# An antibody Fv against a Brassica membrane-anchored ubiquitin-fold protein

Target sequence: MGSEDWIELKFRLADGTDIGPSKYSPSMTVSSLKEKIISQWPKDSEYIPLSVNDVKLITAGKILDNNRTLAESRLPVGVISTVHLLFPPPTSHKKSEELQVDPPIKNRCLCTIL

Starting Fv: VH: EVQLVQSGGGLVKPGGSLRLSCAASGITLSGYAVSWVRQAPGKGLEWVSVIDYRGDTYYADSVKGRFTISRDNSKNTLYLQMNSLRAEDTAVYYCARGLRPFTMKIGLEYWGQGTLVTVSS VL: DIQMTQSPSSLSASVGDRVTITCRASQSVEIFVNWYQQKPGKAPKLLIYAAIILASGVPSRFSGSGSETEFTLTISSLHPDDFATYYCQQTFDPSSQTFGQGTKVEIK

The predicted pose of the binder on its target:
């Protein structure tokens, strides 16, 4: 795919807020996309993803596979795709839950990822 | 040990009132959606009410105006005040907390043991 | 309110069988369907959330699929522990977090 064939993604969080849309290279892997998301996650949030395997990206009823590119994941060019962004729940080993956690990411630098 | 320990059930006449309690230990209710779900004998699950992390409340139409959900964060306890009880309110009542904070859209991970409410003349 | 319709209402199956339960929403709920297992006298147990994500500690023979209005719970090879009643629930609409009517899976 050429550079004009950018894949445009909007991420929807569990509270219903959207991040993006932003444009991504079709040759980017799903794991690289997740790494960008993690690197830009607010570090003062107590619910942050620690690794690529913590982040689940879901669209069209499927979980995107880390080892595939965005193109191989059959994300369409020329339309904005909504991708649900979810973390797995914390393990049952948490003793007391933090009483105040930061909200999910809103209007963060994800829109500048190219 | 995560526990949601329920109390306050029992037998009550139509038109009466009960208050159900659900005390949490090992997890916090603050910051989470916490729900009441009921199950009439031999029947399926029915959502009753939820209180979200901001304190906003929502009710099934069948209980609106009669039931009030509340949470006391200092006691880590959820309540359901049930007024004007009817025979069709007879059920086992479960409290449950959502899996993740700051949303009502994710499933109910932690459940109480259930408490029976019987509304009978 | 969003109606959640499960099918079948009950089924009989043998250990090792593949079991499929369907849940249909009267309008789109995006991905926000949860699946629960319940045994008599016990509280429900969360199996699947967000239509497809397996809850912690749930065996991998359970899987979920679907989005928008049609959702499926699949048990790839039925175990004796899986004879129970299963419920879907939508949590897309905070004002109406409706359950399906349930599917009882019985031993044949």

The site combines a strand surface (target Arg12, Lys56, Ile58, His84, Leu86) with neighbouring loops. The light chain (LC) covers the strands, while CDR-H3 of the heavy chain (HC) meets target Ala14, Tyr47, Phe87 and Pro89. Residues are numbered sequentially along each chain, without an antibody scheme.

Nothing here is measured: every structure and effect is a prediction. Each trial is compared with the template, the best design so far.

## The heavy-chain edge and the strand surface

The first trial pairs HC Thr28His with HC Lys105Leu, and predicted affinity decreases. In the template, Thr28 rests against target Glu97 and Lys105 grazes target Ala14. The variant cannot be placed reliably, so contacts do not explain the loss.

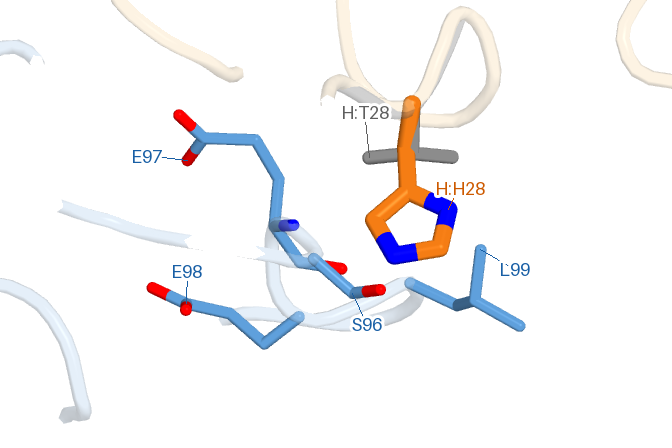
HC Thr28His, overlaid on the template pose near target Glu97 and Glu98, with the old side chain gray, the new one orange and target residues blue. Here and below, any dashes link polar atoms that lie close in one sampled model; the text counts only contacts that most of the models share.

HC Ile106Tyr with LC Ile52Tyr is predicted to impair binding. HC Ile106 normally contacts target Ala14, and LC Ile52 lies against target Ile58, Lys62 and Ile63. Tyrosine may be too bulky for one or both positions, although the new pose is uncertain.

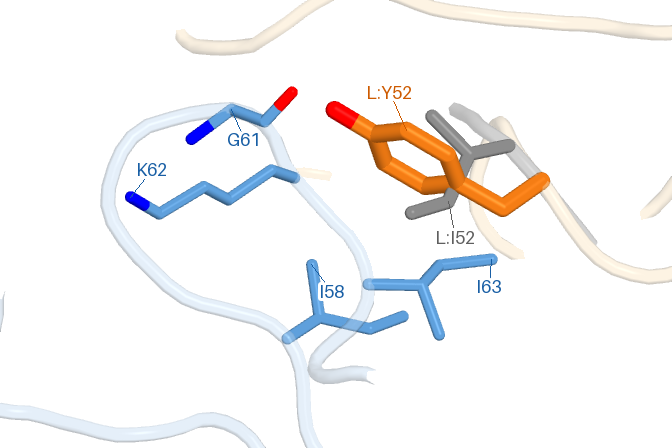
LC Ile52Tyr beside target Ile58, Lys62 and Ile63.

Combining HC Ile27Val and LC Ile31Phe scores far below the template. HC Ile27 has no stable target contact, whereas LC Ile31 sits against target Ile58 and His84. Crowding by the rigid phenyl ring is a plausible cause, but no dependable pose supports it.

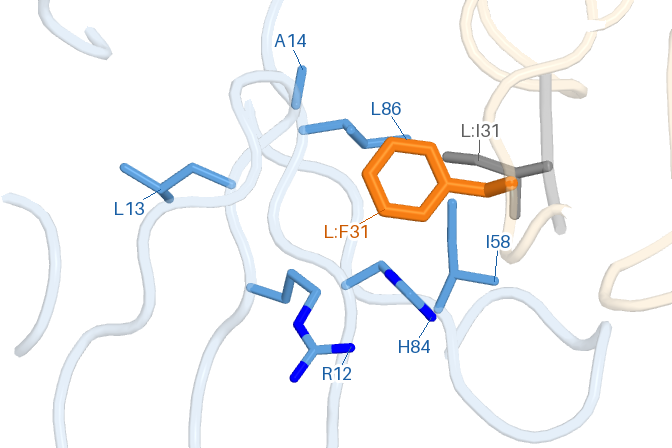
LC Ile31Phe near target Ile58, His84 and Leu86.

HC Gly26Gln plus HC Ser30Trp is predicted to be neutral, and the template stays. Neither original residue engages the target, nor does Gln26. Trp30 spreads over target Leu99 through Asp102, a reminder that added contact need not improve the prediction.

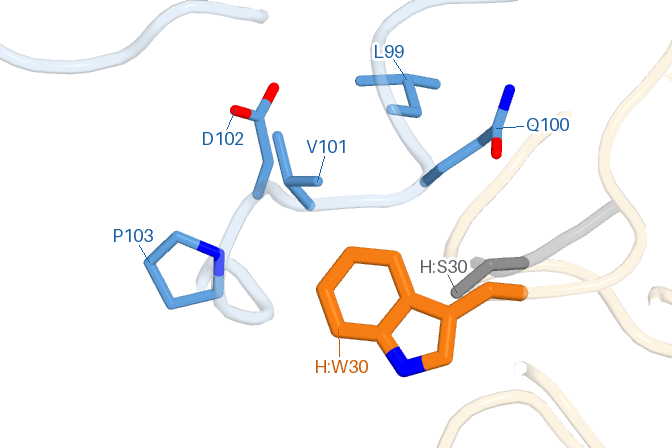
HC Ser30Trp alongside target Leu99 to Asp102.

With HC Tyr32Pro and HC Tyr110Arg, the Fv is predicted to bind more weakly. Tyr32 only brushes target Glu97, and Tyr110 has no lasting contact. Proline restricts the backbone and could distort CDR-H1, but the variant's placement is too doubtful to tell.

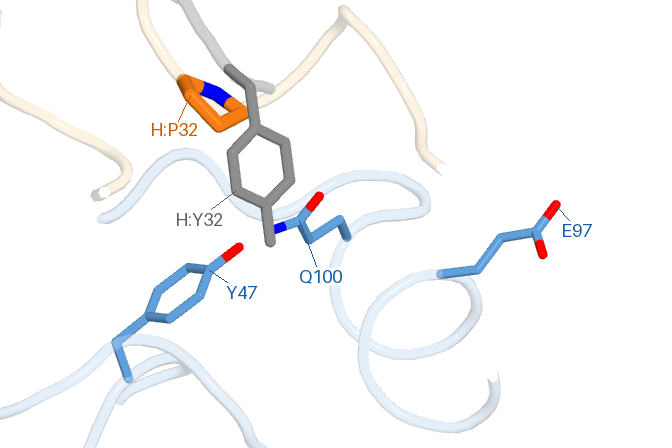
HC Tyr32Pro near target Tyr47, Glu97 and Gln100.

## Around target His84, Glu97 and Ala14

HC Tyr53His together with LC Phe32Tyr is predicted to be beneficial, and the pair becomes the new template. LC residue 32 keeps its ring against target His84 and gains a hydroxyl, while HC residue 53 makes no steady contact in either form. The pose shifts, but these contacts do not account for the gain.

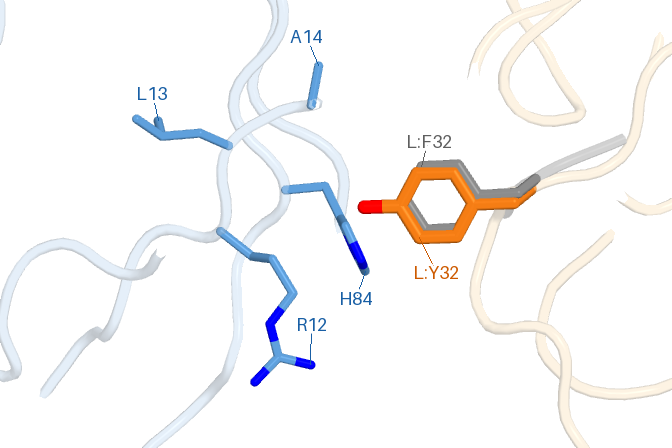
LC Phe32Tyr near target Arg12, Ala14 and His84.

Under HC Thr28Ile and HC Tyr32Asn, predicted affinity is essentially unchanged, so neither is kept. Where Thr28 touched target Glu97, Ile28 hydrogen-bonds to it through the backbone and contacts target Glu98 through Gln100. Asn32, like the tyrosine, just reaches Glu97. The shifted pose costs HC Thr103 its hydrogen bond to the target Ala14 backbone, perhaps cancelling any benefit.

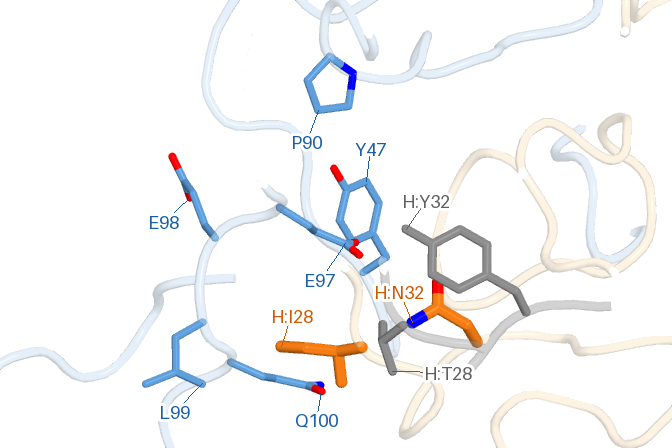
HC Thr28Ile and HC Tyr32Asn near target Glu97 to Gln100.

The next trial, HC Leu99Asn with HC Lys105Arg, is predicted to improve binding, and both replacements join the template. Asn99 retains the leucine's contact with target Pro89. Arg105, whose guanidinium offers more hydrogen-bond donors than lysine, bonds to the backbone of target Ala14, which Lys105 only skimmed.

The Fv also repositions. HC His53 now contacts and hydrogen-bonds to target Glu46, and HC Arg54, which began unfavourably close to target Lys106, forms a salt bridge with the same glutamate. These gains apparently outweigh losing the hydrogen bond from HC Arg100 to the target Phe87 backbone and the hold of HC Thr103 on Ala14.

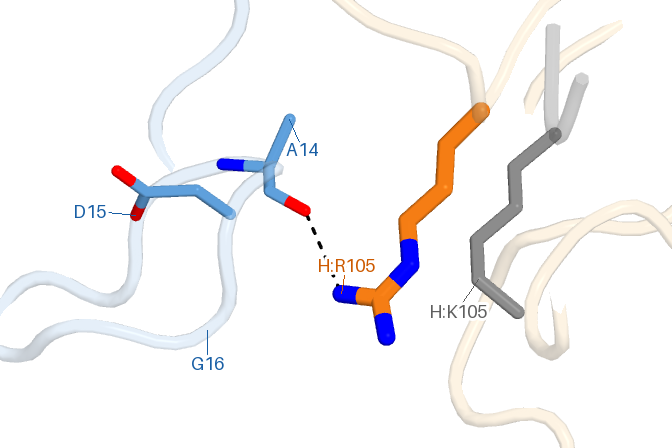
HC Lys105Arg beside target Ala14, Asp15 and Gly16.

HC Tyr110Asp with LC Tyr32Phe scores level with the template and is not adopted. Asp110 gives up the hydrogen bond that Tyr110 now makes to target Lys95. The LC ring moves from target Leu86 to His84, and HC His53 loses its packing on target Glu46 but keeps the hydrogen bond. Unless the effects offset each other, neither tyrosine hydroxyl seems essential.

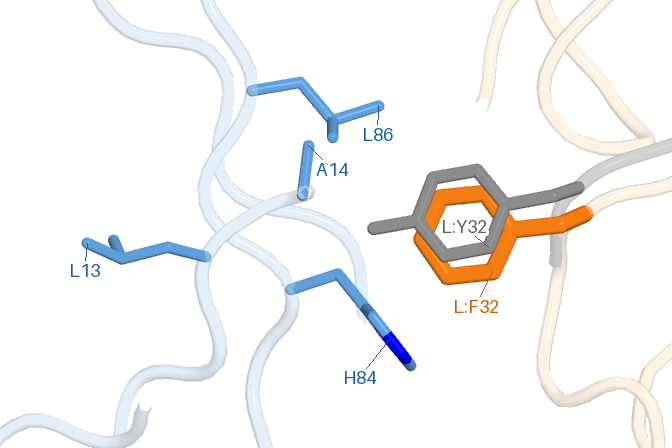
LC Tyr32Phe near target His84 and Leu86.

## The Glu46 loop and its surroundings

HC Arg54Asn with HC Pro101Leu is predicted to be strongly deleterious. Neutral Asn54 cannot sustain the salt bridge to target Glu46 and merely skims target Lys106. Leu101 packs against target Val101, whereas the proline grazed target Leu99. HC His53 also leaves Glu46, and HC Asn99 leaves target Pro89. The earlier backbone bonds from HC Arg100 and Thr103 return but evidently do not compensate.

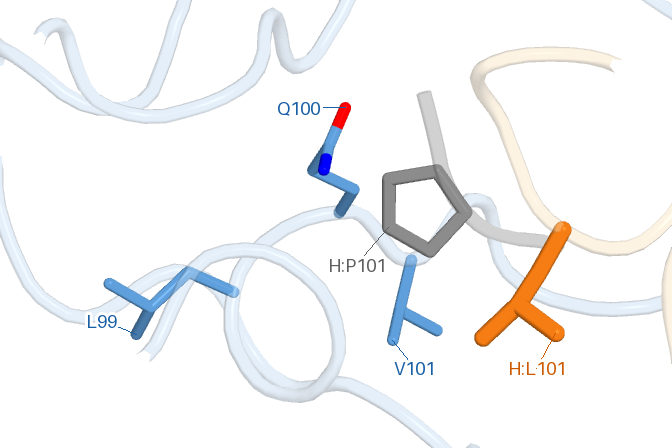
HC Pro101Leu near target Leu99, Gln100 and Val101.

Predicted affinity decreases sharply with HC Phe102Ser, HC Tyr110Glu and LC Ile53Phe. Ser102 hydrogen-bonds to target Glu46 but lacks the ring that lay against Glu46 and Tyr47. Glu110 loses target Lys95, as aspartate did without net cost. LC Phe53 adds target Leu86 to the isoleucine's contacts with Lys56 and Ile58. Both HC His53 and Arg54 release Glu46, which suggests that the trouble lies at this loop.

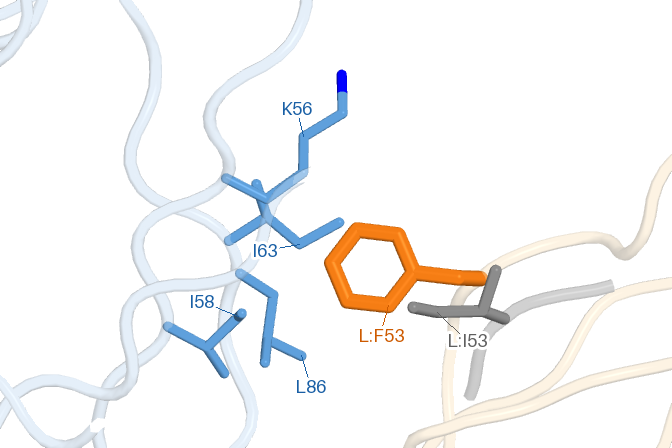
LC Ile53Phe against target Lys56, Ile58 and Leu86.

A variant carrying HC Ser30Asn, HC Arg54Leu and HC Phe102His is predicted to bind much more weakly. Asn30 gains a contact with target Val101, but Leu54 has no charge for target Glu46, and His102 moves from Glu46 and Tyr47 to target Pro103 and Ile105. The hydrogen bonds of HC His53 and Arg105 disappear too. Losing the Glu46 contacts is again a likely cause.

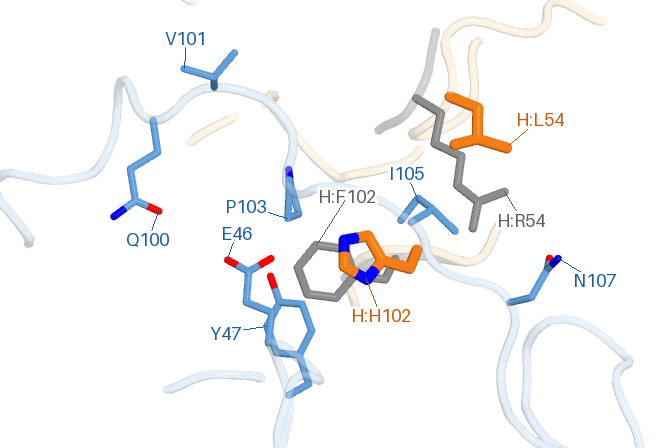
HC Phe102His and HC Arg54Leu near target Glu46, Tyr47, Pro103 and Ile105.

HC Gly26Tyr with LC Tyr32Met is predicted to impair binding severely. Tyr26 gains only a glancing contact with target Ser92. Flexible Met32 scarcely reaches target His84, where the ring had rested on Leu86. Although CDR-H2 is unaltered, HC His53 and Arg54 lose target Glu46, so the LC ring may help hold the whole Fv in position.

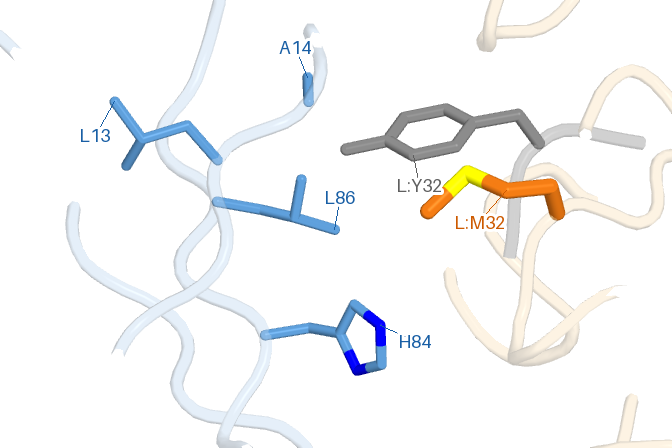
LC Tyr32Met near target His84 and Leu86.

## CDR-H3 and target Phe87 to Pro89

HC Ser30His plus HC Arg100Leu scores below the template. Residue 30 remains out of steady contact. The long Arg100 side chain runs along target Phe87, Pro88 and Pro89, while Leu100 reaches only Pro88. As the pose shifts, HC Asn99 loses Pro89, and target Glu46 loses both the HC Arg54 salt bridge and the HC His53 packing, which may explain the decline.

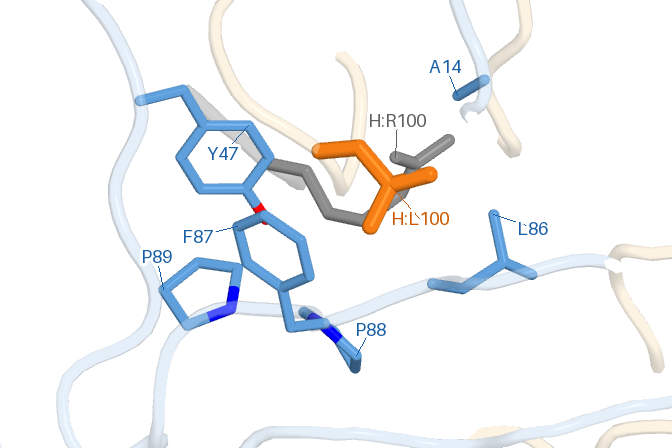
HC Arg100Leu beside target Phe87, Pro88 and Pro89.

With HC Asp52Ser, HC Gly98Thr and HC Arg100Thr, predicted affinity increases, and all three replacements are retained. Residues 52 and 98 have no steady target contact before or after. Thr100 touches only target Phe87, so the arginine's reach appears dispensable. The Glu46 contacts survive, HC Thr103 regains target Ala14 and LC Tyr32 meets target His84, although LC Ile31 loses target Leu86. Removing a negative charge next to HC His53 might also favour the approach to Glu46, but no replacement can be credited alone.

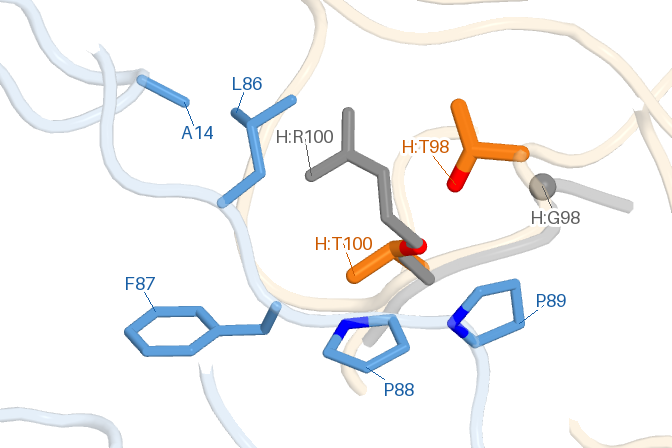
HC Arg100Thr and HC Gly98Thr near target Ala14, Phe87 and Pro89.

## The interface as a whole

This last template is the best design, with a confidently modelled interface and predicted affinity far above that of the starting Fv. It carries HC Asp52Ser, Tyr53His, Gly98Thr, Leu99Asn, Arg100Thr and Lys105Arg, along with LC Phe32Tyr.

Final Fv: VH: EVQLVQSGGGLVKPGGSLRLSCAASGITLSGYAVSWVRQAPGKGLEWVSVISHRGDTYYADSVKGRFTISRDNSKNTLYLQMNSLRAEDTAVYYCARTNTPFTMRIGLEYWGQGTLVTVSS VL: DIQMTQSPSSLSASVGDRVTITCRASQSVEIYVNWYQQKPGKAPKLLIYAAIILASGVPSRFSGSGSETEFTLTISSLHPDDFATYYCQQTFDPSSQTFGQGTKVEIK

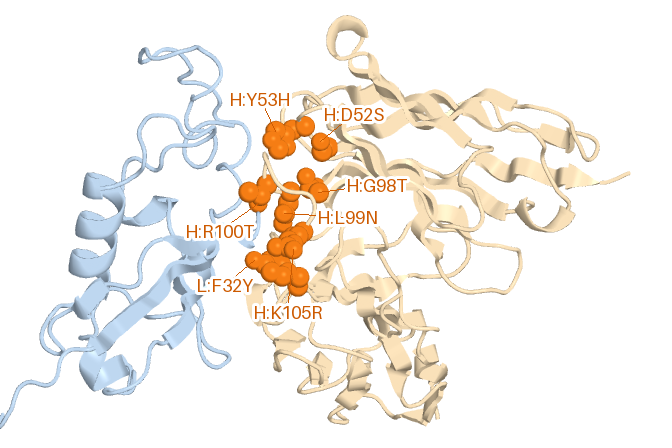
The final complex, with the target pale blue, the binder pale orange and side chains that differ from the start as orange spheres.

The predictions favour a binder that surrounds target Glu46 with a hydrogen-bonding partner (HC His53), a positive charge (HC Arg54) and an aromatic ring (HC Phe102) that also covers target Tyr47 and Leu110. Elsewhere in CDR-H3, they favour Arg105 bonding to the target Ala14 backbone, and compact Asn99 and Thr100 against target Pro89 and Phe87.

On the strands, the favoured design keeps acidic LC Glu30 paired with target Arg12 and His84, an aromatic LC residue 32 by His84, and isoleucines at LC 31, 52 and 53 over the surface formed by target His84, Ile58 and Ile63.

Replacements were always tested in groups, so individual effects remain inferences. With that caveat, the predictions argue against aromatic substitutes for those isoleucines, methionine at LC 32, and any change that pulls CDR-H2 away from Glu46. Extra CDR-H1 contact with target Glu97 through Asp102 brings no predicted net gain.